The target is an AfsR/SARP family transcriptional regulator from an unclassified Streptomyces, possibly a single domain of it: MRYLILGVTEARDERGAALPLGGMRLRALLAALALRPGRAVPVTELVADVWADELPADATAALQALVGRLRRVLGKDALTSGPGGYRLVARPEDVDLYVFERLARQGGAELEADALADAARTLRNALAVLSREVVDG

The starting binder is an 85-residue minibinder: MKKKKKKKKEKKEREELSEELSRIPEKIYEFALDKYGISKDVFEEYRENGREAAEEIMEEYFELFNEIKEELFEVLEAVEKKAKK

Predicted complex (target, then binder):
């Protein structure tokens, strides 16, 4: 599973196909979880992220329903719940933000080492991450 | 003599590109964090003024993102030019 949060929030399966997230609230929930991959996010933070100043009467129940919808889209093993809140079962390499950070750092190191051809390739791949382009190479 | 001076200038130019590049991951991370605040504005605008108004806020959001992409593209072009000699 790959998570794209640097533009319109998307989740893509192993084949690169976009999963049906539907509306803005489900996308906001996914983005909030994917910013902290593998870490539990408190219910209070998730409620604030998704509803901002328009809290539902029963925010905990509304969040539970939204998490249930997200779980149906991503799969049963994609999310966990516990006393610390909800957690996206993911690593930084599954999230475009952190893939970009790694590639930019790698390109910088290659540039400092005067490996110009490698640096150009790595930076081209980093730019492709920001543009959601398929990278051949 | 000429060759040594050219090599020193090229090293300084490479070091300047590396320094510029080193700031881009931080800008992208800060953009990702600020996206949270922009998302709140989009939800509020949609509620009060409809989908079209919310889309205008989203367009401003993507303009900021595109500015960072352009900065990275300029670094890439400079590196590619140096790689070709």
């Amino acid at each position: 599973m790959r998570y794209l949060i640097l533009g319109v929030t998307e989740a893509r399966d192993e084949r690169g196909a976009a999963l049906p997230l539907g509306g803005m609230r489900l996308r906001a929930l996914l983005a909030a979880l994917a910013l902290r991959p593998g870490r539990a996010v408190p219910v209070t933070e998730l409620v604030a992220d998704v509803w901002a100043d328009e809290l539902p009467a029963d925010a905990t129940a509304a969040l539970q329903a939204l998490v249930g919808r997200l779980r149906r889209v991503l799969g049963k093993d994609a999310l966990t719940s516990g006393p610390g809140g909800y957690r996206l079962v993911a690593r930084p390499e599954d999230v475009d933000l952190y893939v970009f950070e790694r590639l930019a750092r790698q390109g910088g190191a290659e540039l400092e080492a005067d490996a110009l051809a490698d640096a150009a390739r790595t930076l081209r791949n980093a730019l492709a991450v920001l543009s959601r382009e398929v990278v051949d190479g | 003599m000429k060759k040594k001076k050219k090599k020193k200038k090229e090293k300084k130019e490479r070091e300047e590109l590396s320094e510029e590049l080193s700031r881009i991951p931080e800008k992208i991370y800060e953009f990702a964090l600020d996206k949270y605040g922009i998302s709140k504005d989009v939800f509020e605008e949609y509620r009060e003024n409809g989908r079209e108004a919310a889309e205008e806020i989203m367009e401003e959001y993507f303009e900021l993102f595109n500015e960072i992409k352009e900065e990275l593209f300029e670094v890439l072009e400079a590196v590619e030019k140096k790689a070709k000699k």

The binder lays two helices across a mostly helical site. Target residues Leu6, Phe100, Leu123, Leu127 and Leu130 form a hydrophobic patch, with Asp114 and Arg124 toward one end of the site and Met24, Asp49 and Glu54 toward the other. Each candidate carries one or more swaps and is compared with the parent sequence, the best design so far. Every structure, and every gain, loss or tie in binding, is calculated rather than measured.

## Candidate 1: L21F, A32L, F62W

With L21F, A32L and F62W, the binder is predicted to bind far worse. In the parent sequence, Leu21 rests on target Gly108 and Leu123, Ala32 on target Leu97, and Phe62 on target Gly7 and Val8. All three swaps add bulk, so crowding is plausible, but no reliable complex emerges to show where.

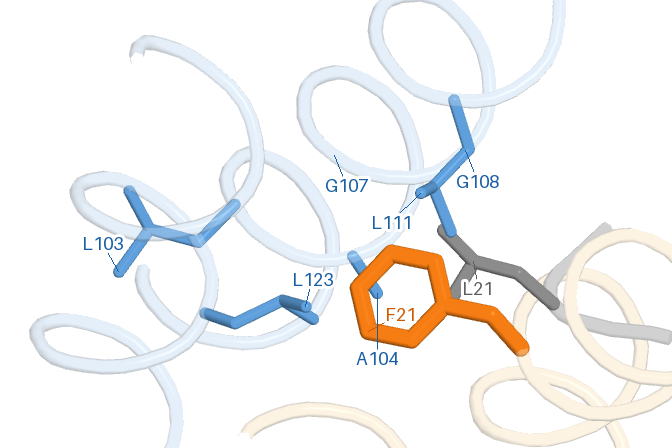
L21F near target Gly108 and Leu123, with the old side chain gray, the new one orange and target residues blue. The close-ups each come from a single predicted structure, whose polar contacts are dashed; the text follows the consensus of the predictions, so the two can differ.

## Candidate 2: Y29L, F43V

The pair Y29L and F43V is predicted to bind worse. Both shrink side chains on the first helix. Leu29 only grazes target Leu97, against which the tyrosine packs, while Val43 keeps target Met24 but loses Arg25. Either loss of packing could account for the decline.

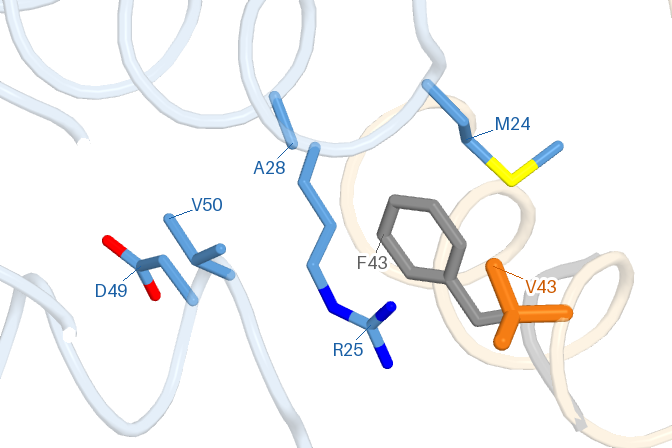
F43V beside target Met24 and Arg25.

## Candidate 3: L76W

L76W alone makes predicted binding far worse. Leu76, on the second helix, sits among target Ala120, Leu123 and Arg124. The candidate has no dependable binding geometry, suggesting that a space suited to leucine cannot take tryptophan's broad, rigid rings.

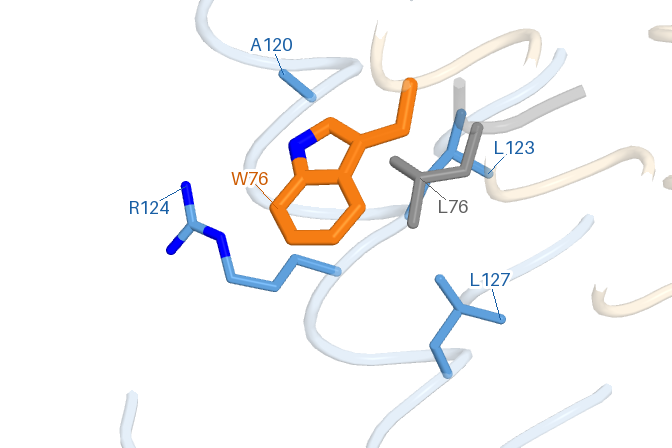
L76W among target Ala120, Leu123, Arg124 and Leu127.

## Candidate 4: R14E, K35R

Combining R14E and K35R gives a design predicted to bind worse. Arg14 forms a salt bridge with target Asp114, whereas glutamate puts like charges together and stops packing on target Leu111. Arg35 keeps the lysine's hydrogen bond to target Thr9 but loses those to the backbone of Ile5 and Gly7. Charge repulsion is a likely cost, though neither swap is isolated.

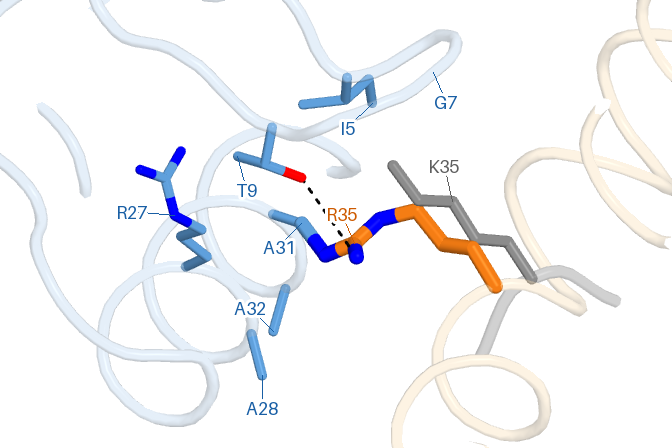
K35R near target Ile5, Gly7 and Thr9.

## Candidate 5: F65V, A83G

F65V with A83G is predicted to bind far worse. Phe65 covers target Leu6 and Leu130, and Ala83 touches target Leu116. Both swaps remove nonpolar surface, and glycine also tends to loosen helices. The complex is too uncertain to separate these effects.

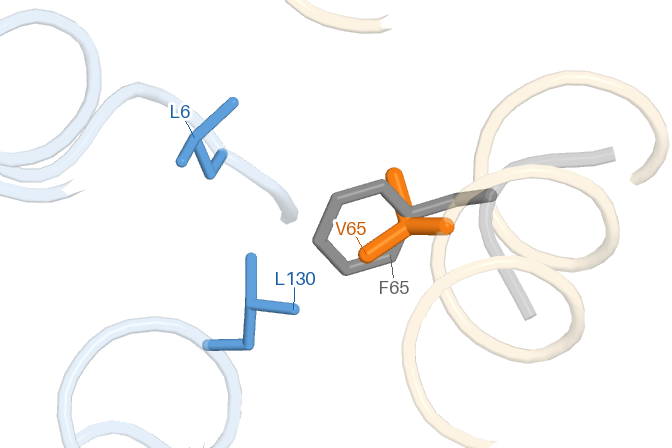
F65V beside target Leu6 and Leu130.

## Candidate 6: F43S, L72I, V79M

The swaps F43S, L72I and V79M together are predicted to bind far worse. The original residues all pack on the target: Phe43 on Met24 and Arg25, Leu72 on Phe100, Ala126 and Leu127, and Val79 on Leu111, Ala119 and Ala120. Serine removes a ring, isoleucine shifts a branch toward the backbone and methionine adds length. Without a trustworthy model, any of them may be responsible.

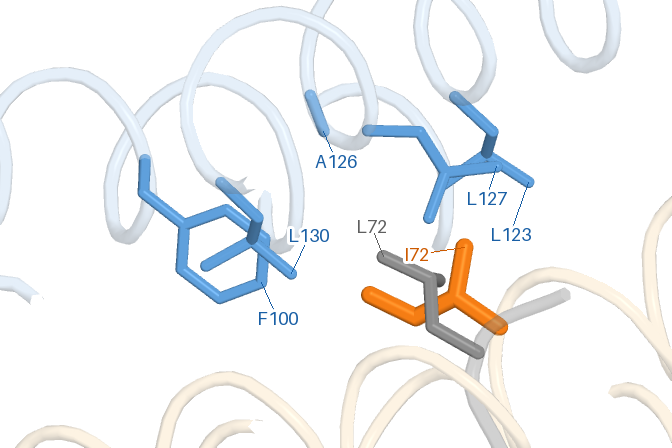
L72I among target Phe100, Ala126 and Leu127.

## Candidate 7: F65D, V75Q

Predicted binding is far worse with F65D and V75Q, and the binder's placement becomes uncertain. Val75 only brushes target Leu123, but Phe65 packs on target Leu6 and Leu130, where a charged aspartate would be costly to bury. Together with candidate 5, this suggests that position 65 needs a large hydrophobic residue.

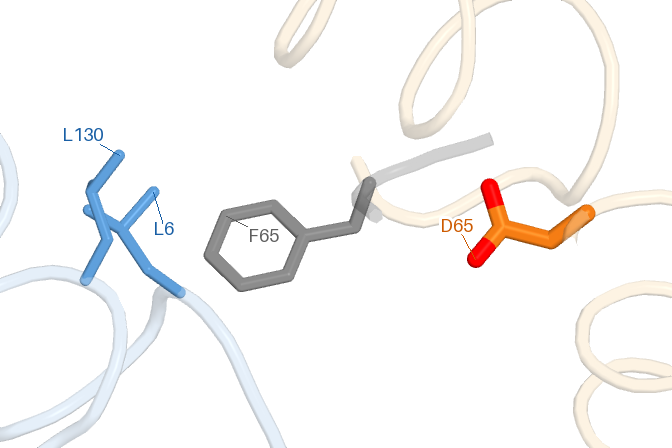
F65D near target Leu6 and Leu130, with the variant laid onto the parent's pose.

## Candidate 8: R14V, Y61L

A binder carrying R14V and Y61L is predicted to bind far worse, with no convincing docked arrangement. Valine cannot replace Arg14's salt bridge to target Asp114. Tyr61 makes only glancing contact with target Ile5 and Gly7, although it might support the binder's fold. As in candidate 4, losing Arg14 is a suspect rather than a proven cause.

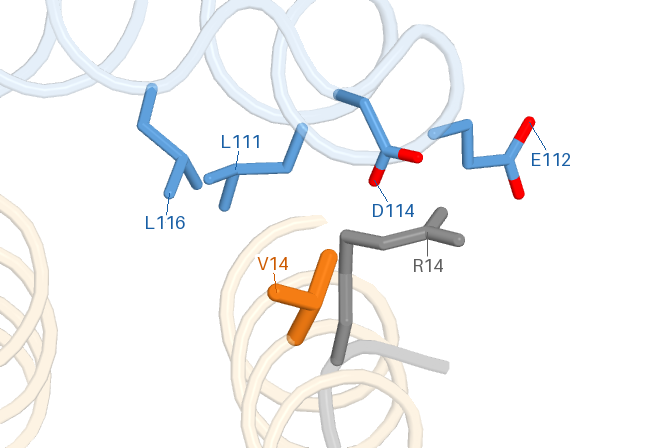
R14V near target Leu111 and Asp114.

## Candidate 9: I28M

I28M is predicted to bind better. Methionine meets the same target residues as isoleucine, namely Leu6, Phe100 and Leu130, and binder Lys35 now packs on target Gly7. The contacts explain little, but an unbranched, flexible side chain may fit the patch more closely. Met28 enters the parent sequence.

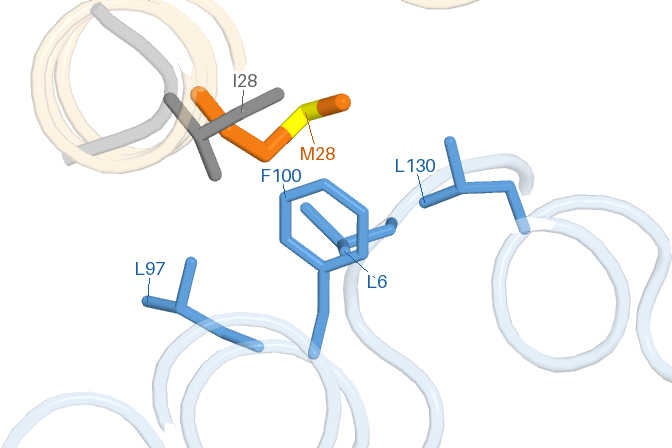
I28M against target Leu6, Phe100 and Leu130.

## Candidate 10: L72F

With L72F, the design is again predicted to bind better. The ring keeps leucine's contacts with target Phe100, Ala126 and Leu127 and adds Leu123. Some packing along the first helix is lost and some gained, including Pro25 on target Glu101. Fuller coverage of the hydrophobic patch probably explains the improvement, and Phe72 is carried forward.

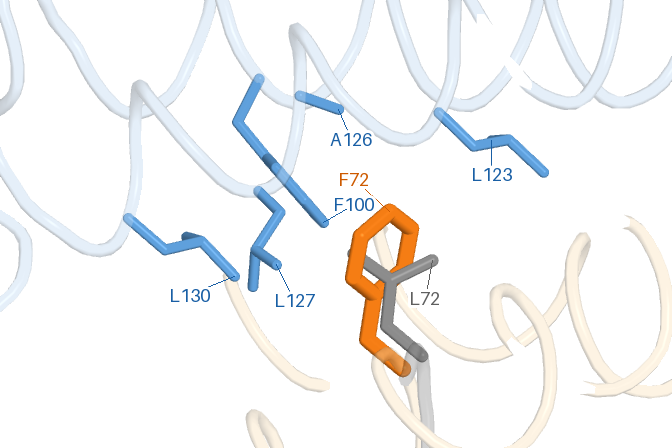
L72F among target Phe100, Leu123, Ala126 and Leu127.

## Candidate 11: I24Y

The single swap I24Y is predicted to bind worse. Tyrosine packs on target Phe100 just as isoleucine does, so its extra bulk finds no new partner. Small shifts elsewhere give no clear reason for the decline. Ile24 stays.

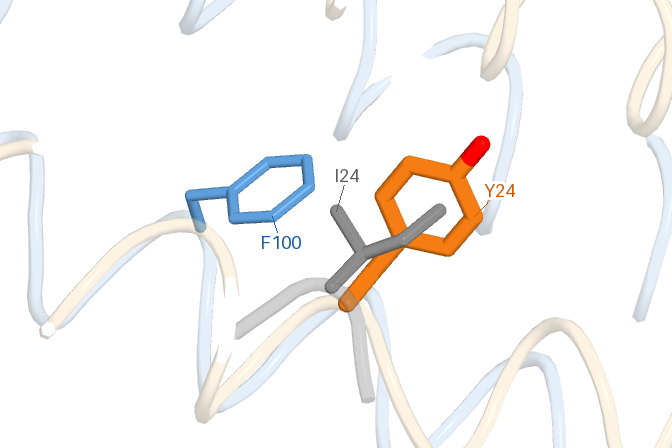
I24Y beside target Phe100.

## Candidate 12: L17T, K40R, E44T

Together, L17T, K40R and E44T are predicted to bind worse. Locally they look helpful: Thr17 packs on target Leu111, Arg40 adds a hydrogen bond to the target Ala48 backbone and packing on Asp49, and Thr44 removes a negative charge near target Asp53. However, binder Tyr36 loses hydrogen bonds to the backbone of target Ala31 and Ala32. That loss, or threonine's weak preference for helices, may outweigh the gains.

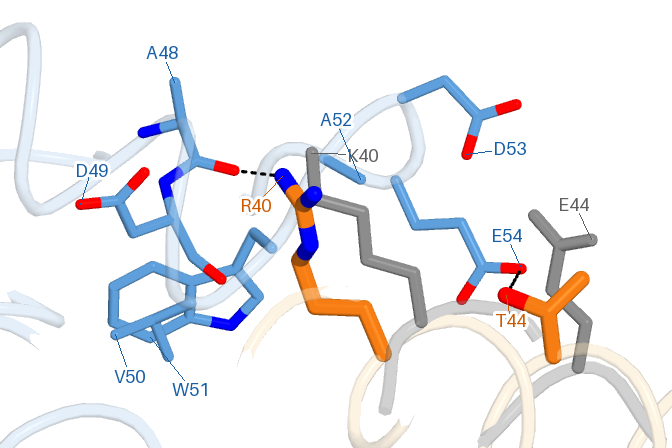
K40R and E44T near target Ala48, Asp49, Ala52, Asp53 and Glu54.

## Candidate 13: P25I, F31H

P25I paired with F31H is predicted to bind better. Ile25 keeps the proline's packing on target Glu101 and Ala104 and extends to Arg105, while binder Tyr29 gains target Leu97 and Tyr98. Replacing proline may also steady the first helix. Neither phenylalanine nor histidine at position 31 contacts the target consistently at this stage, so P25I is the likelier contributor, though it is not tested alone. Both swaps are kept.

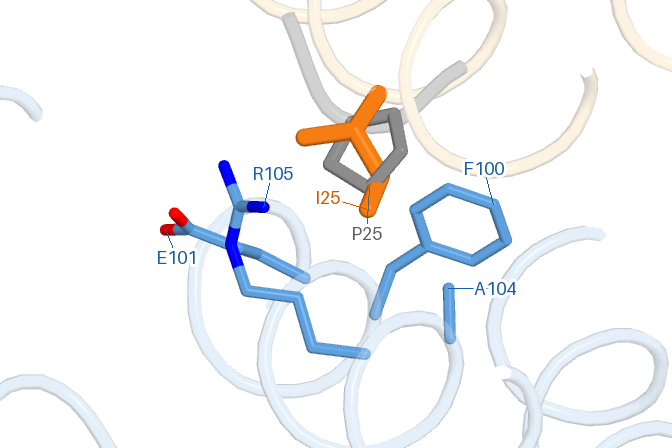
P25I against target Glu101, Ala104 and Arg105.

## Candidate 14: L33E, K35R, Y36P

The combination of L33E, K35R and Y36P is predicted to bind better. Glu33 still packs on target Leu35. Arg35 retains target Thr9 and Ala31 but loses the hydrogen bond to the Gly7 backbone. Pro36 keeps packing on target Ala32 and Asp49, giving up the tyrosine's hydrogen bonds and other packing. Although binder Phe65 gains target Leu130, these contacts hardly explain the result. All three swaps join the parent sequence, including K35R, which fares differently alongside R14E in candidate 4.

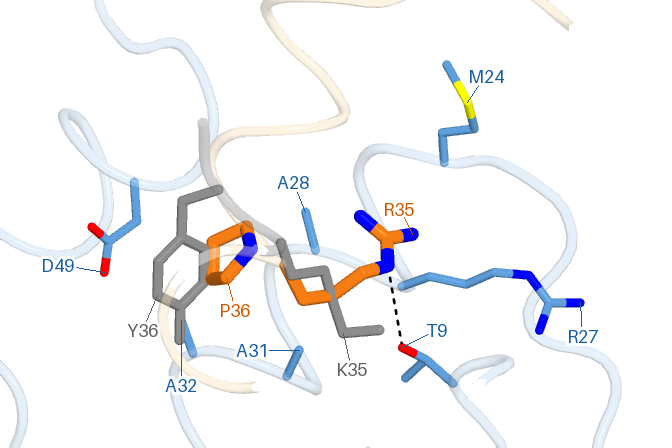
Y36P and K35R near target Thr9, Ala31, Ala32 and Asp49.

## Candidate 15: L21R, E33T

With L21R and E33T, predicted binding becomes far worse. Thr33 preserves the contact with target Leu35. Arg21 leaves target Leu123 for Ala104 and Gly108, hydrogen bonding to the Ala104 backbone, while binder Ile24 and Ile25 lose packing. A long, charged residue probably disrupts this hydrophobic stretch. Candidate 1 also enlarges position 21, with a similar result.

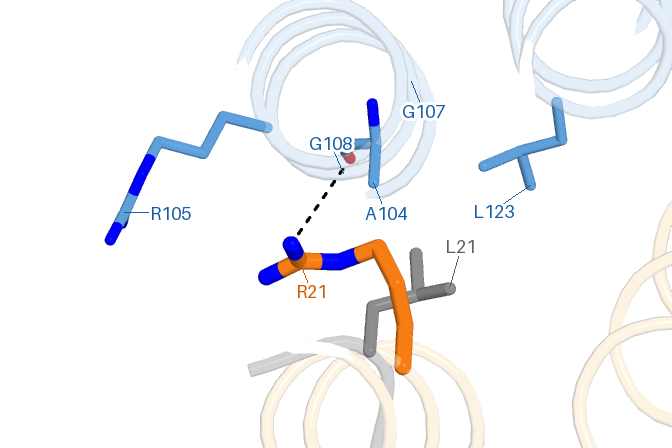
L21R near target Ala104, Gly108 and Leu123.

## Candidate 16: Y29R

Y29R is predicted to bind about as well as the parent sequence. Tyrosine packs on target Leu97, Tyr98 and Glu101 and hydrogen bonds to the last of these. Arginine trades all this for a salt bridge with Glu101, apparently an even exchange. Tyr29 remains.

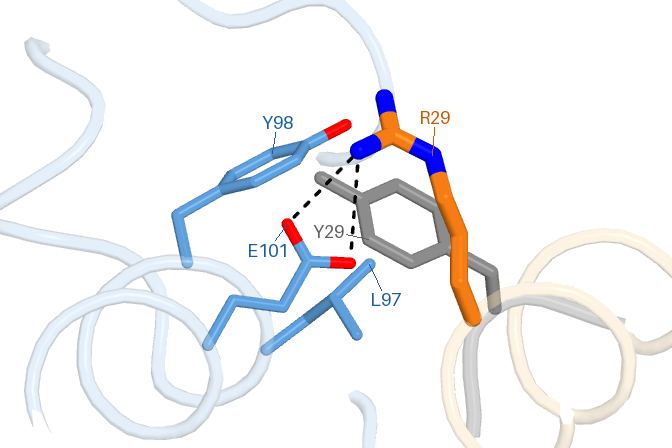
Y29R near target Leu97, Tyr98 and Glu101.

## Candidate 17: E80F

On its own, E80F is predicted to bind far worse, and the complex can no longer be modelled with confidence. Glu80 forms a salt bridge with target Arg124. Phenylalanine removes the complementary charge and adds a bulky ring, so this position appears to favor an acidic residue.

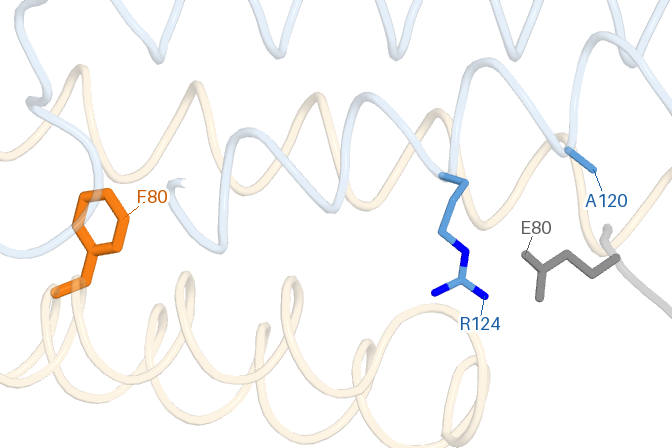
E80F near target Ala120 and Arg124, with the variant laid onto the parent's pose.

## Candidate 18: R47P

R47P leaves predicted binding essentially unchanged. The salt bridge to target Glu54 disappears and neighboring packing is lost, but binder Ile38 picks up target Met24 and Arg25. This end of the interface seems able to rearrange and compensate. The swap is not adopted.

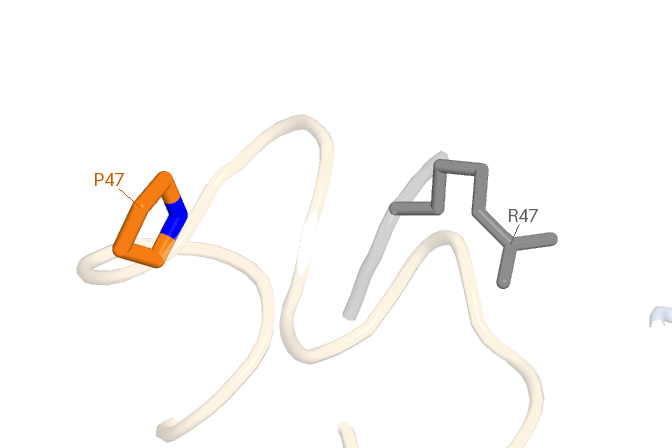
R47P, with the old binder laid onto the new pose and no target residue close enough to draw.

## Candidate 19: Y29R, R35Q, K82L

Y29R, R35Q and K82L together are predicted to bind neither better nor worse. Arg29 again pairs with target Glu101, but also approaches the like-charged Arg105. Gln35 adds hydrogen bonds to the target backbone at Ile5, Gly7 and Thr9, and Leu82 packs on target Leu116 as lysine does. Lost packing by binder Leu17, Ile24 and Phe65 may offset the new bonds. The parent sequence stands.

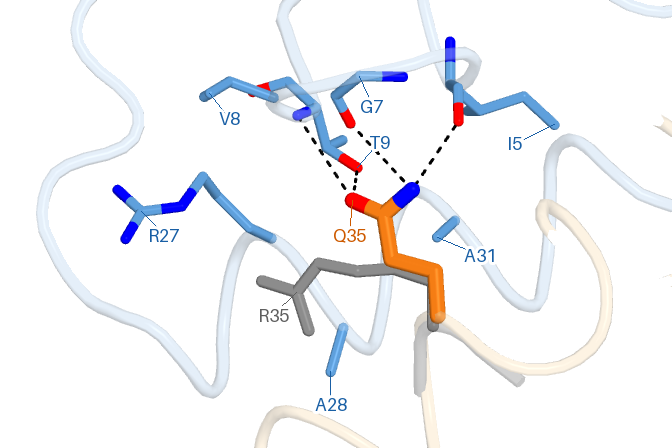
R35Q near target Ile5, Gly7, Thr9 and Ala31.

## What the predictions favor

The best design is candidate 14, carrying P25I, I28M, F31H, L33E, K35R, Y36P and L72F. Its interface is modelled with confidence, and it is predicted to bind far better than the starting binder: MKKKKKKKKEKKEREELSEELSRIIEKMYEHAEDRPGISKDVFEEYRENGREAAEEIMEEYFELFNEIKEEFFEVLEAVEKKAKK

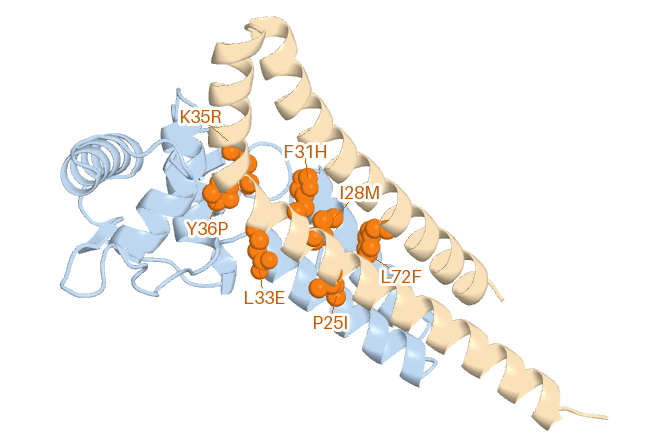
The final complex, with the target pale blue, the binder pale orange and side chains that differ from the start as orange spheres.

The predictions favor closely fitted hydrophobic side chains over the target's Leu6, Phe100, Leu123, Leu127 and Leu130. The clearest preferences, each from a single swap, are for methionine over isoleucine at binder position 28, phenylalanine over leucine at 72, isoleucine over tyrosine at 24 and leucine over tryptophan at 76. Combined swaps give weaker support for Leu21, Ile25 and Phe65, and for Phe43 against target Met24 and Arg25.

Around this patch, the models favor complementary charge: Glu80 opposite target Arg124 and, less certainly, Arg14 opposite target Asp114. Position 35 suits a long polar side chain that can hydrogen bond to target Thr9. Position 29 accepts tyrosine or arginine, and the salt bridge from position 47 appears dispensable. The changes to avoid are extra bulk at 21, 24 or 76, smaller residues at 43 or 65, charges on the hydrophobic patch, and loss of the salt bridges made by positions 14 and 80.